# Side-chain requirements of a nanobody against a bacterial HTH cro/C1-type protein

The surface that the nanobody covers on its target, a bacterial HTH cro/C1-type domain-containing protein, is part helix and part loop. It brings a helix near the N-terminus together with the C-terminal stretch of the chain, and it mixes charged and hydrophobic side chains.

Target sequence: MSDDVVHNRIAVLRADRRVSRRGLAEALGVHYQTVGYLERGEYAPSLHLALRIARYFDVPVESVFSLEEFPRLT

Starting nanobody: EVQLVESGGGLVQPGGSLTLSCAASGFTSSILVMAWYRQAPGKKRELVAGIYGSGGTTYMDSVKGRFTISRDNAKNSVYLQMNSLRAEDTAVYYCAALSRRDLLKIYWGQGTLVTVSS

Computed backbone of the complex, before any changes:
Amino acid sequence: MSDDVVHNRIAVLRADRRVSRRGLAEALGVHYQTVGYLERGEYAPSLHLALRIARYFDVPVESVFSLEEFPRLT
Amino acid sequence: EVQLVESGGGLVQPGGSLTLSCAASGFTSSILVMAWYRQAPGKKRELVAGIYGSGGTTYMDSVKGRFTISRDNAKNSVYLQMNSLRAEDTAVYYCAALSRRDLLKIYWGQGTLVTVSS
């Protein structure tokens, strides 16, 4: 089954804020490739980074990241 | 209690128009996304159109230029204007909403039937 992939809603939250991957990376102080890896589930963030992302979007961290799959929007 | 109530479905001839409405109530935080999905018999449910609170929209390819989604954030309502309807648009249409407080849960309406038939 799965390897406990960390699922995320970053793309959805960025779309609502109309923020590019590069814009988010600048706000977080990370390389823009890091945001791409996060969105594709190829990189599990540290707790510190996860909390900073949640703070940026002003949502609970569990609305951004989860071990449970988020329901598909498409 | 969170509720989504759809209205506006019905029988229409090809080339006709319908407006679907959905009113949301009972949400304790802002609604990030409101959307319309549809499901035809024997087919999987598919996203038709979505709209963010910020106003950004997305559409499935087959409805672009024919359908327009809009929302009224003050009323927590979403609308789907459907023009140039075709037989393949026949389906039950569902309103959906995603709350900022819990993006793991999609809230669904009961559905409204749209039938496009000559």

All structures and effects on binding described here come from computation, not from experiment. Each mutant is built on, and compared with, the best design so far, called the baseline. Mutations are always in the binder.

(1) The mutant Y52->L/R100->K/I106->F alters two loops. In CDR2, Y52 rests on target V12, A15 and D16, while in CDR3, I106 lies against target P71. R100 forms a salt bridge with target D16, hydrogen-bonds to the F57 backbone and touches V59. Together, the mutations seem to hurt predicted binding severely. The model finds no reliable placement for this mutant, and the loss cannot be assigned to any one change.

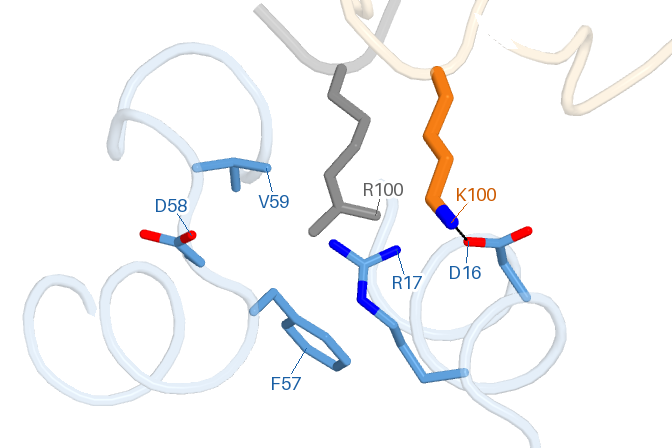
R100->K beside target D16, R17, F57 and V59, with the old side chain in gray, the new one in orange and target residues in blue. Throughout, dashed lines are the polar contacts of just the one model drawn; only those that persist from model to model count as bonds in the text.

(2) L32->F replaces a CDR1 leucine that sits against target L13 and D16. Its computed effect is to reduce binding greatly relative to the baseline. No dependable complex emerges, but the rigid ring may be too bulky for the space beside the helix.

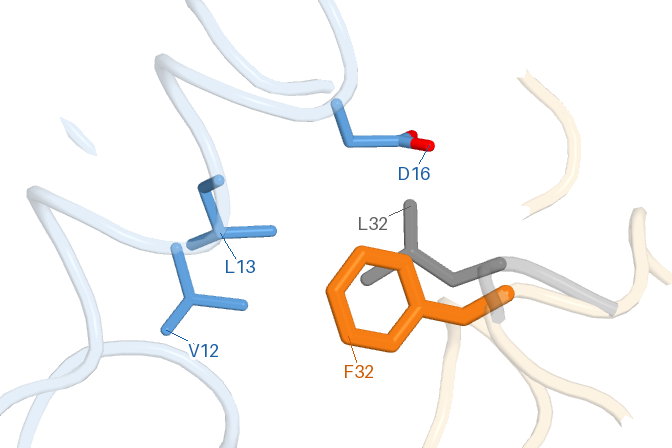
L32->F with target V12, L13 and D16.

(3) The binder is altered by R101->K, at a CDR3 residue whose backbone hydrogen-bonds to target S63. Its predicted grip stays about as it was, and the baseline is retained. Lysine preserves both the positive charge and the backbone bond, which probably explains the tolerance.

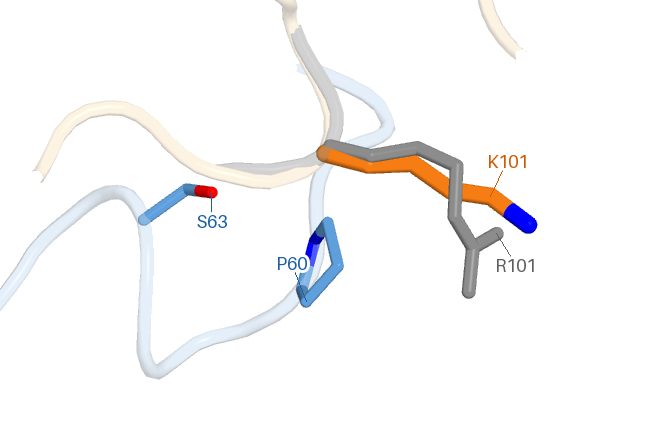
R101->K with target P60 and S63.

(4) L32->Y puts tyrosine in place of the leucine touching target L13 and D16. The main point is that it greatly weakens the modelled interaction, leaving the binding geometry uncertain. Since both aromatic replacements fare badly, size or shape is a likelier cause than the hydroxyl group.

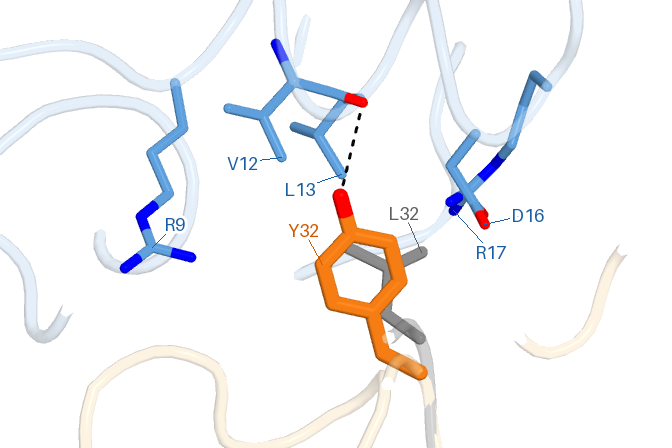
L32->Y with target R9, V12, L13, D16 and R17.

(5) R100->L/I106->A exchanges the arginine paired with target D16 and shortens the residue lying on target P71. In the prediction, this pair appears very harmful to binding, and no trustworthy structure results. Leucine cannot make arginine's polar contacts, and alanine offers proline less surface, so either change could contribute.

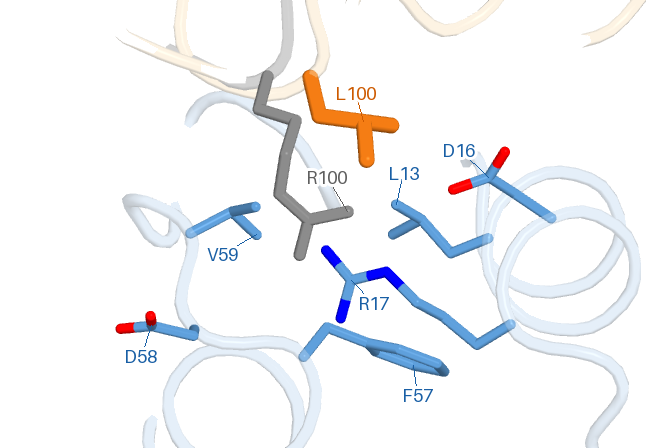
R100->L with target D16, R17, F57 and V59.

(6) L103->N/K105->G/I106->P changes the later part of CDR3. L103 nestles among target R9, L13, S63 and F70, with backbone hydrogen bonds to R9 and S63. I106 contacts target P71, which K105 only grazes. The expected result is reduced binding. The new contacts are unresolved, although lost hydrophobic surface and a loop reshaped by glycine and proline are both plausible causes.

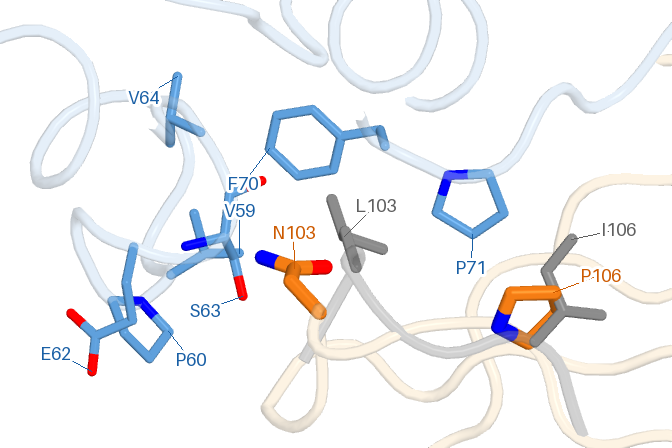
L103->N and I106->P, laid onto the baseline pose, with target S63, F70 and P71.

(7) With R100->L/R101->E, the binder exchanges two arginines that hold target S63 through their backbones, the first also pairing with target D16. Its modelled hold on the target loosens, and no bound arrangement is clear. The lost salt bridge may matter, as may the more negative loop facing a region that includes target D58 and E62.

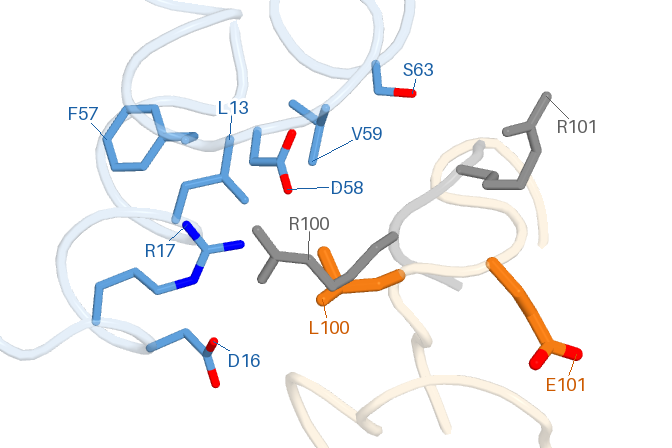
R100->L/R101->E with target D16, R17, D58 and S63.

(8) Y52->L/R101->M replaces the tyrosine on target V12, A15 and D16 and an arginine whose backbone binds target S63. Together they strengthen the predicted interaction, and this mutant becomes the baseline. L52 still touches target A15 and D16, while M101 keeps the backbone bond and adds contact with target P60. Elsewhere, binder L32 reaches target V12, and binder L103 loses its backbone bond to target R9. Nonpolar contact between methionine and proline may help, but neither mutation is tested alone.

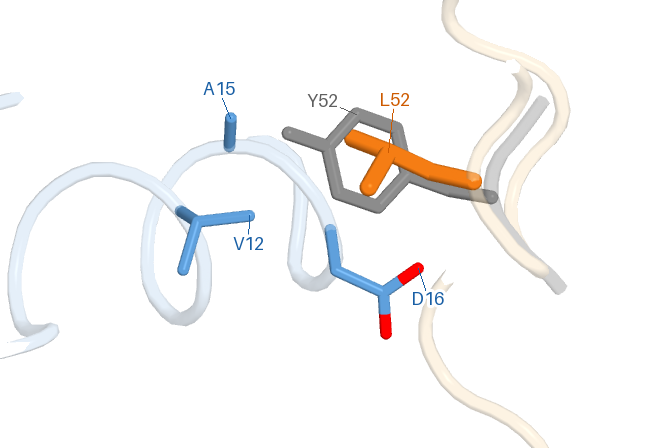
Y52->L with target V12, A15 and D16.

(9) L52->R changes the leucine now lying against target A15 and D16. This seems to damage computed binding badly, and the mutant cannot be positioned with confidence. Despite the nearby aspartate, this patch of helix probably suits an uncharged packing residue, such as leucine or tyrosine, better than a long charged one.

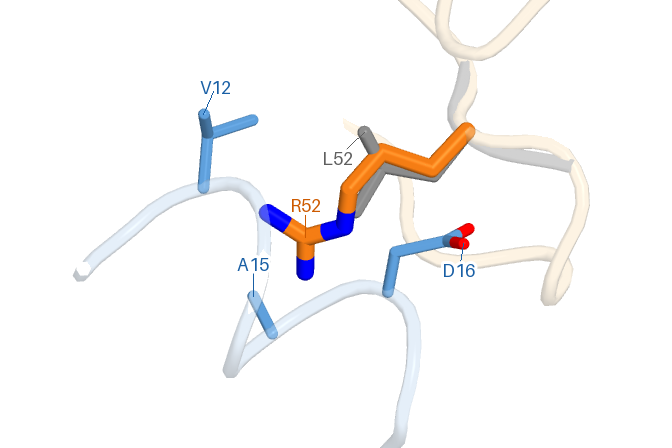
L52->R, superimposed on the baseline pose, with target V12, A15 and D16.

(10) G53->Y adds a ring to a CDR2 glycine whose backbone hydrogen-bonds to target D16. What it does to predicted binding is improve it, and the mutation is carried forward. Y53 makes the same backbone bond and gains no other partner, so the contacts do not explain the improvement.

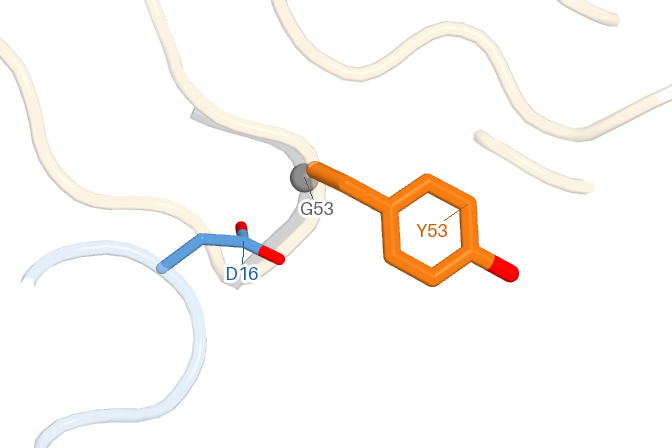
G53->Y with target D16.

(11) The binder is next altered by D102->G, at another CDR3 residue with a backbone bond to target S63. Its grip is predicted to slacken sharply, with no convincing bound structure. Glycine could in principle make the same bond, which suggests that aspartate helps hold the loop in the shape needed for it.

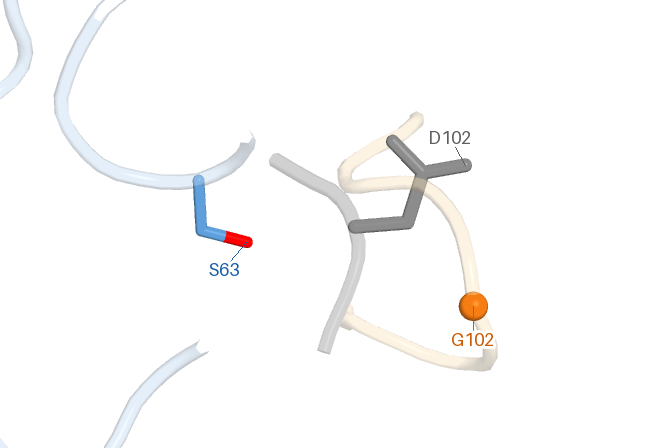
D102->G, placed on the baseline pose, with target S63.

(12) R100->G removes the side chain that reaches target D16, F57 and V59. This single mutation weakens the computed interaction drastically. Although its contacts cannot be established, it isolates the importance of R100, which probably reflects the arginine's polar contacts, its support of the loop, or both.

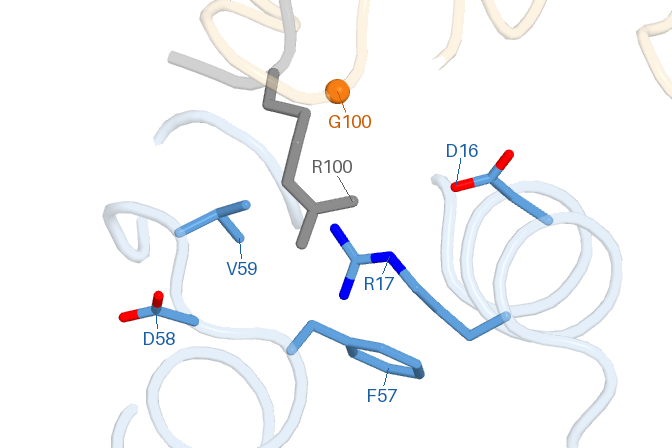
R100->G with target D16, R17, F57, D58 and V59.

(13) G55->I/L104->F enlarges a CDR2 glycine that just brushes target R18 and a CDR3 leucine resting on target S66 and F70. In the model, the combination seems to hurt binding greatly. No reliable complex is available to inspect. Crowding at position 104 is possible, as is strain from a branched residue at position 55.

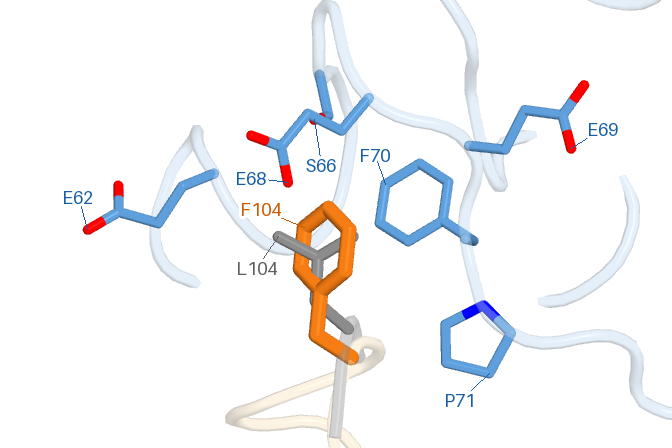
L104->F with target S66, E68, F70 and P71.

(14) G55->Q changes only that glycine at the edge of target R18. It does essentially nothing to predicted binding, and the baseline stands. Glutamine makes equally marginal contact, suggesting a peripheral position that does not strictly require glycine.

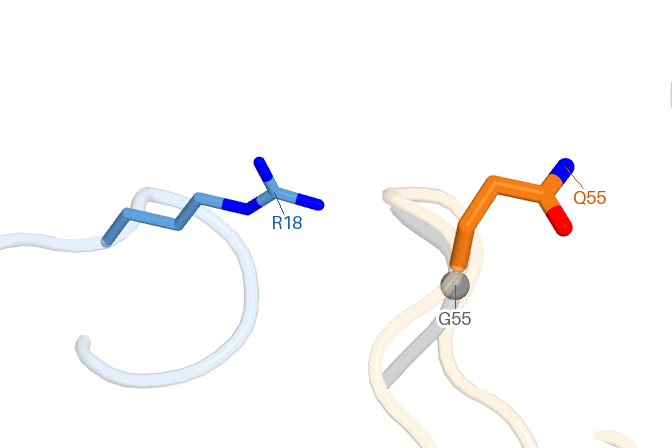
G55->Q with target R18.

(15) S54->G/L104->Y alters a CDR2 serine hydrogen-bonded to target D16 and R18, along with the leucine on target S66 and F70. The binder's computed grip is thereby much loosened. G54 retains only its backbone bonds to D16 and R18, and Y104 touches F70 but no longer S66. Binder R100 and L103 lose their backbone bonds to target S63, although L103 regains one to target R9. The larger ring may displace CDR3, but the missing serine contacts could also contribute.

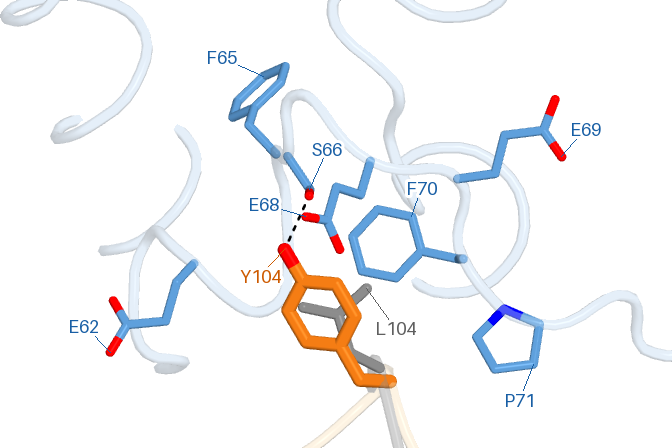
L104->Y with target S66, E68, F70 and P71.

(16) L103->V shortens the leucine seated among target R9, L13, S63 and F70. The key result is a far weaker modelled interaction. Valine does not reach L13, the backbone bonds from binder positions 100, 102 and 103 to target S63 disappear, and binder L104 leaves target S66. New contacts from binder T58, A96 and R100 to target T74, L73 and R9, respectively, do not compensate. Leucine's length and shape apparently help seat the whole loop.

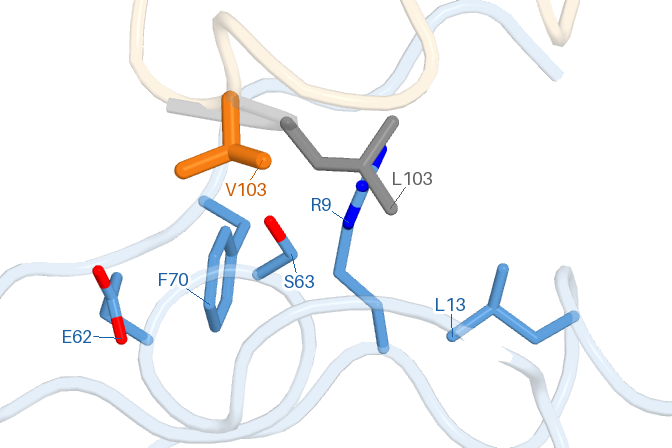
L103->V with target R9, L13, S63 and F70.

(17) G50->Y/S54->R/I106->L changes a CDR2 glycine with no stable target contact, the serine bonded to target D16 and R18, and the isoleucine on target P71. The set seems to help predicted binding and becomes the baseline. Y50 now meets target L73, while binder L98 loses contact with it, and L106 stays on P71. R54 keeps the backbone bonds, forms a salt bridge with target D16 and lies along target R17 despite their like charges. The added packing and ion pair may both help, though their shares cannot be separated.

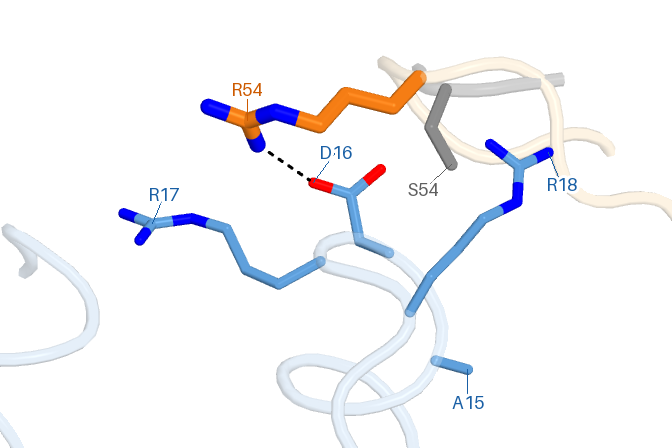
S54->R with target A15, D16, R17 and R18.

(18) L103->E introduces an acid in place of the leucine contacting target R9, L13, S63 and F70. Relative to the baseline, it is expected to reduce binding steeply, and the model settles on no clear pose. Burying a carboxylate beside target L13 and F70 probably costs more than pairing with R9 could return.

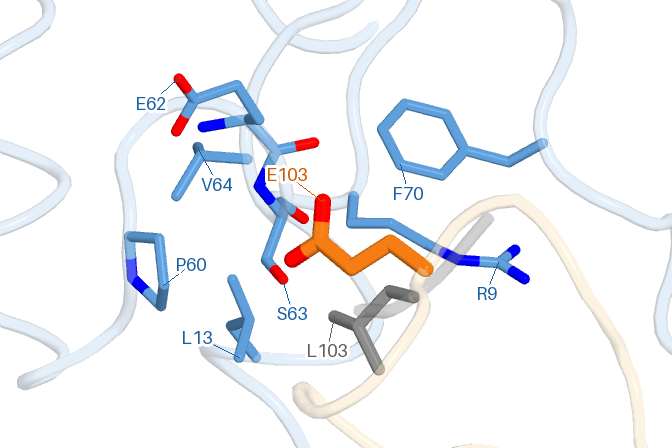
L103->E, overlaid on the baseline pose, with target R9, L13, S63 and F70.

The best design overall is mutant 17, which carries G50->Y/Y52->L/G53->Y/S54->R/R101->M/I106->L. It is predicted to bind far better than the starting nanobody, and its interface is modelled with confidence.

Final sequence: EVQLVESGGGLVQPGGSLTLSCAASGFTSSILVMAWYRQAPGKKRELVAYILYRGGTTYMDSVKGRFTISRDNAKNSVYLQMNSLRAEDTAVYYCAALSRMDLLKLYWGQGTLVTVSS

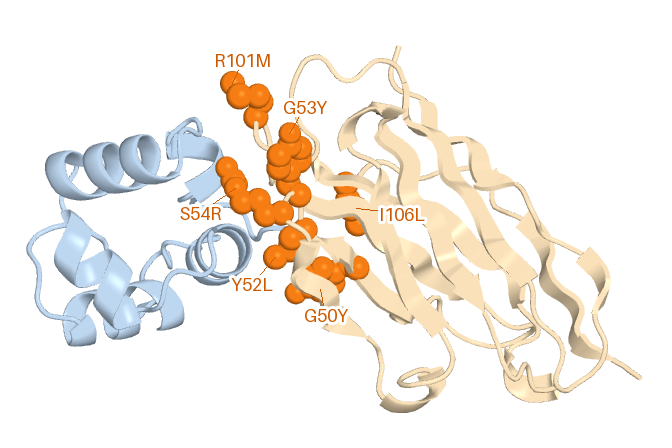
The whole final complex, with the target in pale blue, the binder in pale orange and the side chains that differ from the start as orange spheres.

The predictions favor a binder whose CDR3 presents the backbone of residues 100 to 103 to target S63. Position 103 calls for leucine, which spans target L13 and F70, and position 102 does much better with aspartate than with glycine. Arginine is preferred at 100, where every mutant that replaces it fares worse. In the final model it bonds to the backbone of target D58 and touches V59, while the salt bridge to target D16 comes from binder R54. Aliphatic side chains complete the loop, with M101 on target P60, L104 on target S66, E68 and F70, and L106 on target P71.

Around target A15 and D16, the favored binder has leucines at 32 and 52, tyrosine at 53 and arginine at 54. At the target's tail, binder V33, Y37 and Y50 engage L73, and binder L47 meets T74. Among the retained mutations, only G53->Y has a predicted benefit shown in isolation; the others are supported as sets. The predictions argue against aromatic rings at 32, arginine at 52, glycine at 100 or 102, and shorter or charged residues at 103. Rings at 104 also look unfavorable, though they are tested only alongside other mutations.